User: The target is a Roadblock/LAMTOR2 domain-containing protein from Actinomycetes: MSDTSPPHPLTEILTSLRDRVMGVSESVLSTADGLLVVADTDSSHAESVAALAAATLGVGRRMADQAGVGALREVVARCGSGHVIVMAVGDRALLTVMGDDGLDLAALQRESPATVERLSRALAADVAR

The starting binder is an antibody Fv: VH: QVQLVQSGAEVKKPGASVKVSCKAFGYFRKKYKIHWVRQAPGQGLEWVGWINPESGETNYAQKFQGRVTMTRDTSISTAYMELSRLRSDDTAVYYCARSSNRNNILLIWGQGTMVTVSS VL: DIQMTQSPSSVSASVGDRVTIACRASESVGTKLNWYQQRPGKAPQLLIYAGDTAKSGVPSRFSGSGSGTDFTLTINSLQPEDFATYYCQQSLSDKVTFGGGTKLEIK

Where do they meet?

Model: Binder residues are marked HC or LC for heavy or light chain, unmarked residues are the target's, and numbering is sequential along each chain. The site includes helical R18, D19 and R20, a loop bearing M22, and acidic D40, D42, D100, D101 and D104. HC I105, HC L107, LC L46 and LC Y49 gather around M22, while HC R98 pairs with D101. All structures and effects on binding here are computed estimates, not measurements.

User: HC S100 in CDR-H3 grazes D100. Framework LC Y49 lies against V21, M22 and D104, hydrogen bonding to D104 and the M22 backbone. True or false: HC S100->D with LC Y49->H would cost some binding.

Model: True, binding is predicted to drop. The aspartate sits near the like charges of D42 and D100. The histidine touches R20 and M22 without the tyrosine's hydrogen bonds, and HC R98 loses its salt bridge, though LC D52 gains one with R20. Either change could be responsible.

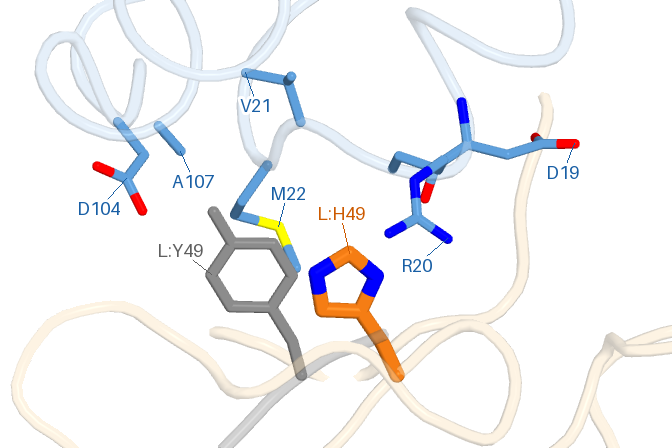
LC Y49->H near target R20, V21, M22 and D104, with the old side chain gray, the new one orange and target residues blue. Each close-up shows one of several predicted models, with close polar atoms joined by dashes; the discussion ignores those that don't recur across predictions.

User: HC K31 in CDR-H1 brushes D42 and S43. HC R102 in CDR-H3 forms a salt bridge with D40, rests against R18 and D42, and hydrogen bonds to the S25 backbone. Evaluate the effect of HC K31->Y with HC R102->Y on affinity.

Model: Predicted affinity decreases sharply. No reliable bound arrangement emerges. Losing the arginine's network is a plausible cause, though the changes are not separated.

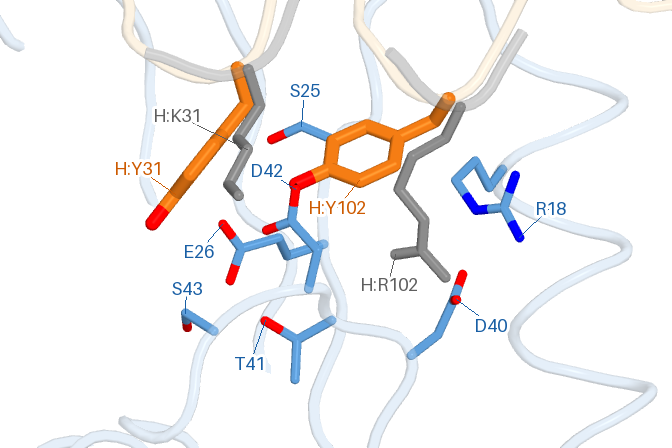
HC R102->Y and HC K31->Y near target R18, S25, D40, D42 and S43.

User: Would the binder bind better or worse after HC S100->P alone, replacing the serine that grazes D100?

Model: Worse, by the prediction. Proline grazes D100 too, so contacts don't explain it. Its rigid ring may constrain the loop unfavorably.

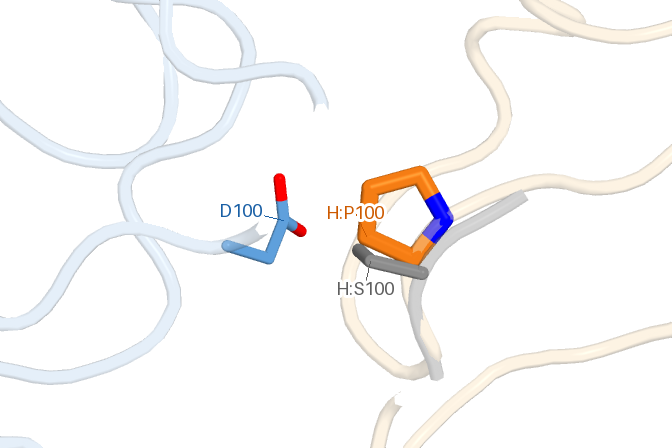
HC S100->P near target D100.

User: HC L107 in CDR-H3 rests against M22. Predict the consequence of HC L107->N for target engagement.

Model: Probably no change in modelled engagement, so the leucine stays. Asparagine still meets M22, suggesting that a polar side chain of similar size can serve here.

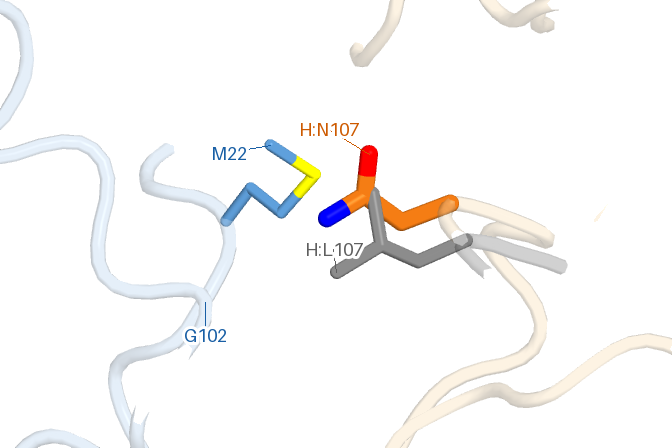
HC L107->N near target M22 and G102.

User: LC G30 in CDR-L1 has no lasting target contact. Could LC G30->R give a tighter hold?

Model: Yes, a tighter hold is predicted. The arginine forms a salt bridge with D19, which already pairs with LC K32. That apparently outweighs the hydrogen bonds lost from HC N101 to D42 and from HC R102 to the D40 backbone. This variant becomes the template for further changes.

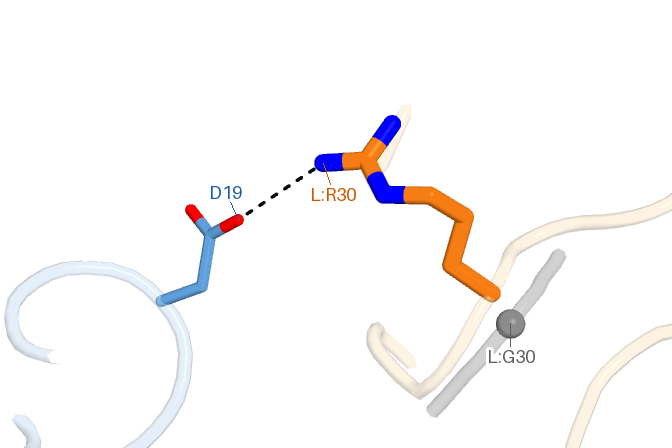
LC G30->R near target D19.

User: LC Y49 still lies against V21 and M22 and hydrogen bonds to D104. Up, down, or flat: binding after LC Y49->K?

Model: Far down, as computed. The binder can no longer be placed with confidence. Lysine could in principle pair with D104, but probably cannot replace the broad ring against V21 and M22.

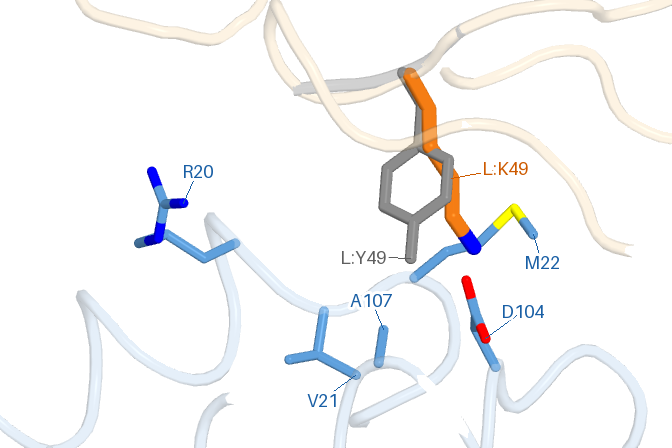
LC Y49->K, overlaid on the template's pose, near target V21, M22 and D104.

User: HC R102 pairs with D40, and LC K32 in CDR-L1 with D19. True or false: HC R102->S with LC K32->R would cost some binding.

Model: True, and the predicted loss is large. LC R32 keeps the D19 salt bridge but lies near positive R18. The serine touches S25 and hydrogen bonds to D100. The binder shifts, taking HC L107 off M22 and LC Y49 off V21. The missing D40 salt bridge is a likely contributor.

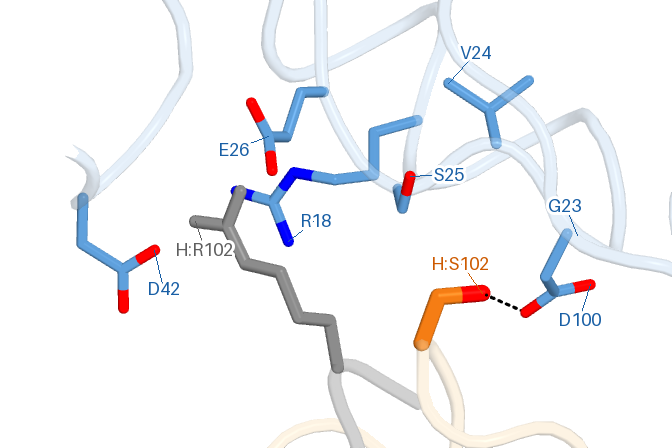
HC R102->S near target R18, S25, D42 and D100.

User: In the template, neither HC R29 in CDR-H1 nor LC G51 in CDR-L2 consistently touches the target. Evaluate the effect of HC R29->K with LC G51->A.

Model: No discernible effect on predicted affinity, and neither is kept. Both new residues also lack stable contacts, which may be why these mild changes are tolerated.

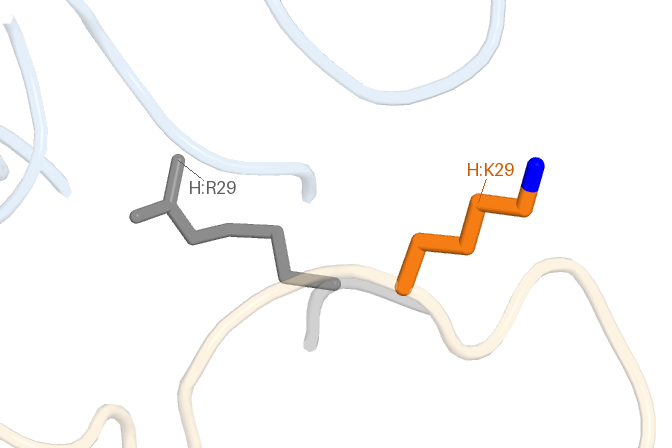
HC R29->K, with the old binder overlaid on the new pose and no target residue close enough to draw.

User: LC T31 in CDR-L1, like HC R29, has no regular partner. Would binding be better or worse after HC R29->E with LC T31->I?

Model: Better, the prediction says, and both join the template. The isoleucine settles against D19 and R20, while the glutamate only skims S81. Added packing on the helix seems the likelier reason, but neither change is tested alone.

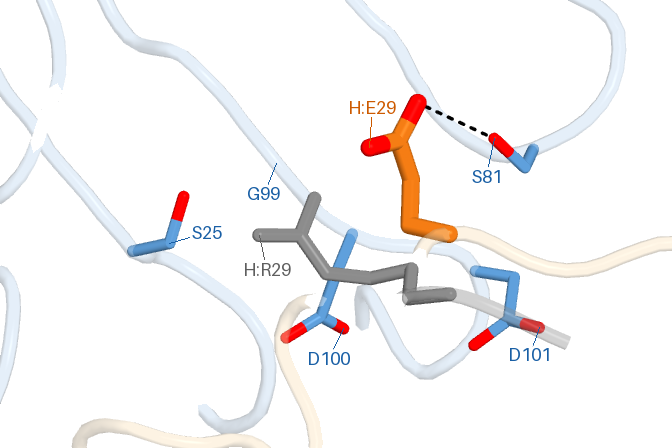
HC R29->E near target S81, D100 and D101.

User: HC S100 now hydrogen bonds to D100, and LC I31 sits against D19 and R20. Predict the consequence of HC S100->H with LC I31->W.

Model: Much weaker engagement is expected. There is no trustworthy complex to inspect, but either ring may be too bulky for its place.

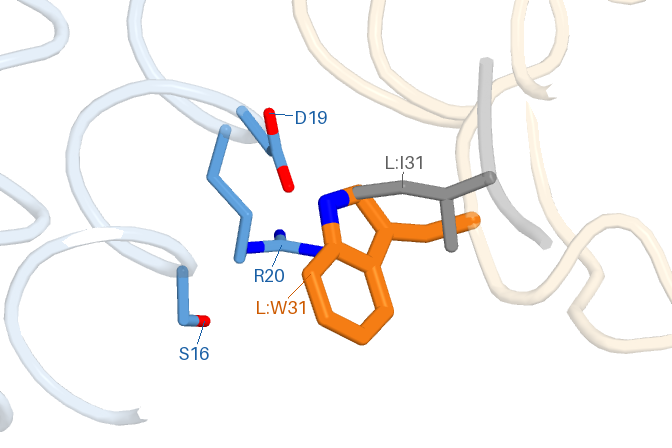
LC I31->W near target S16, D19 and R20.

User: HC F28 in CDR-H1 lightly touches S81 and D101. Could HC F28->T tighten the hold?

Model: No, the modelled hold stays similar, and the template is unchanged. Threonine makes no lasting contact, so the ring probably contributes little.

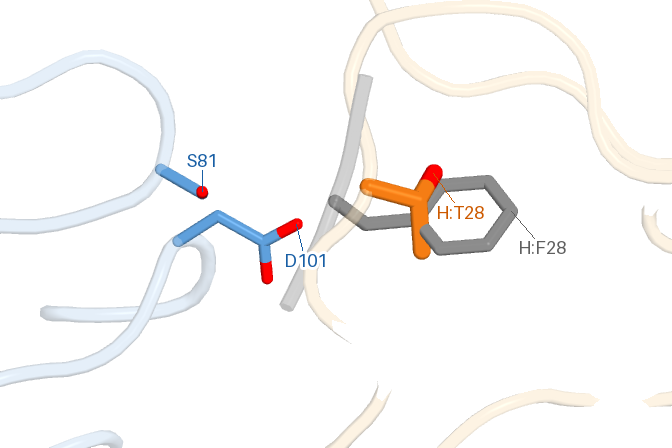
HC F28->T near target S81 and D101.

User: HC S100 hydrogen bonds to D100, and LC D52 in CDR-L2 forms a salt bridge with R20. Up, down, or flat: binding after HC S100->T with LC D52->T?

Model: Down, as predicted. HC T100 presses against D100 without the hydrogen bond, and LC T52 loses touch with R20. Either loss may matter, and a regained backbone hydrogen bond between HC R102 and R18 apparently does not compensate.

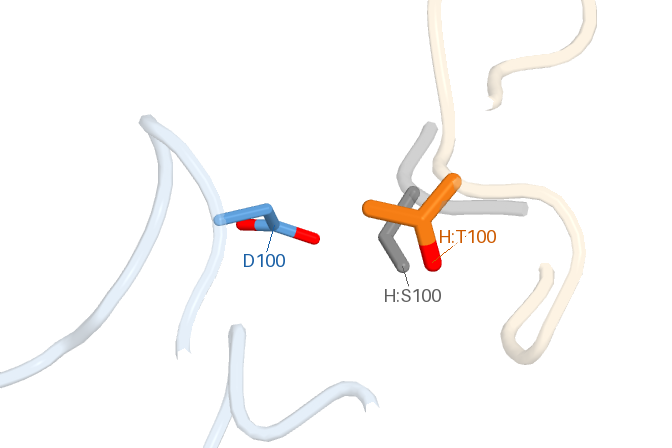
HC S100->T near target D100.

User: HC R102 holds D40 and the S25 backbone, while neighboring HC N103 skims M22 and G23. True or false: HC R102->T with HC N103->D would cost some binding.

Model: True, computed binding falls steeply. The threonine only brushes R18 and V24, and the aspartate still skims M22 and G23. Removing the long cation and adding negative charge probably both suit this acidic site poorly.

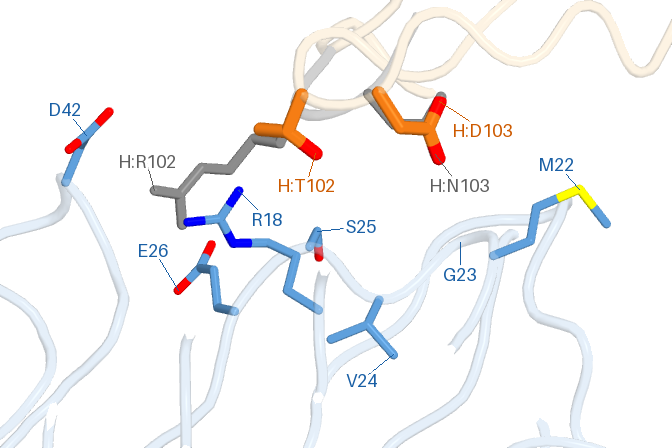
HC R102->T and HC N103->D near target R18, M22, G23, V24 and S25.

User: HC F28 grazes S81 and D101, and HC S100 hydrogen bonds to D100. Evaluate the effect of HC F28->T with HC S100->A.

Model: No discernible effect on predicted affinity, so neither is adopted. The threonine has no stable contact, and the alanine just reaches D100. Small size may matter more at HC 100 than the hydrogen bond.

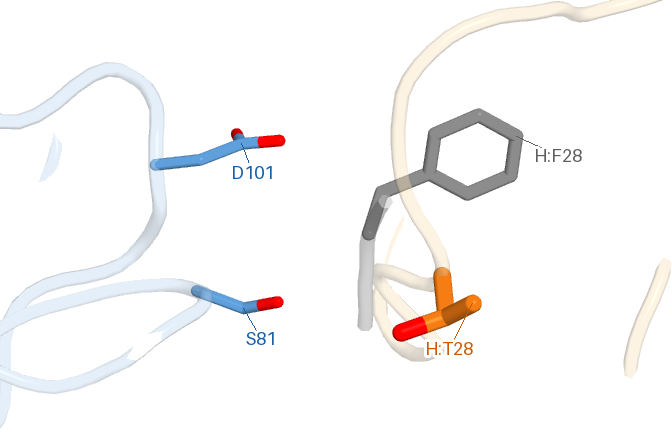
HC F28->T beside target S81 and D101.

User: Which design comes out best overall?

Model: The one carrying LC G30->R, HC R29->E and LC T31->I, predicted to bind far better than the start, with a confidently modelled interface: VH: QVQLVQSGAEVKKPGASVKVSCKAFGYFEKKYKIHWVRQAPGQGLEWVGWINPESGETNYAQKFQGRVTMTRDTSISTAYMELSRLRSDDTAVYYCARSSNRNNILLIWGQGTMVTVSS VL: DIQMTQSPSSVSASVGDRVTIACRASESVRIKLNWYQQRPGKAPQLLIYAGDTAKSGVPSRFSGSGSGTDFTLTINSLQPEDFATYYCQQSLSDKVTFGGGTKLEIK

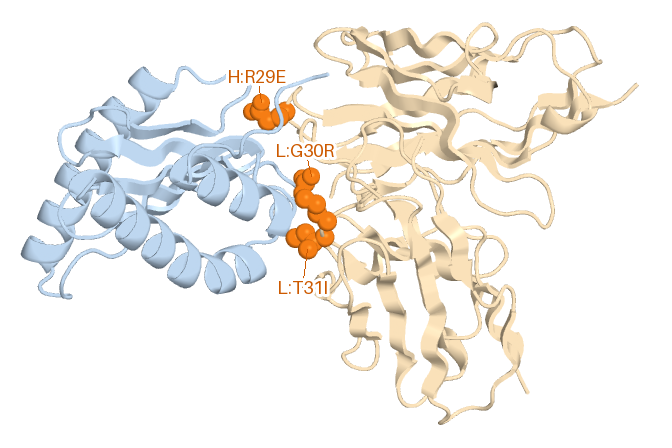
The whole final complex, target pale blue and binder pale orange, with side chains that differ from the start as orange spheres.

User: What does this target want from a binder?

Model: The predictions favor long positive side chains facing its aspartates: HC R102 at D40, HC R98 at D101, and LC R30 and LC K32 at D19. They favor packing around M22, especially by the aromatic, hydrogen-bonding LC Y49, although HC 107 accepts asparagine. Beside R20, they favor a moderately sized hydrophobic residue at LC 31 and an acid at LC 52. HC 100 does best with serine or alanine.

They argue against lysine at LC 49 and proline at HC 100. On the evidence of paired changes only, they also discourage replacing HC R102, placing tryptophan at LC 31, or making HC 100 larger or acidic.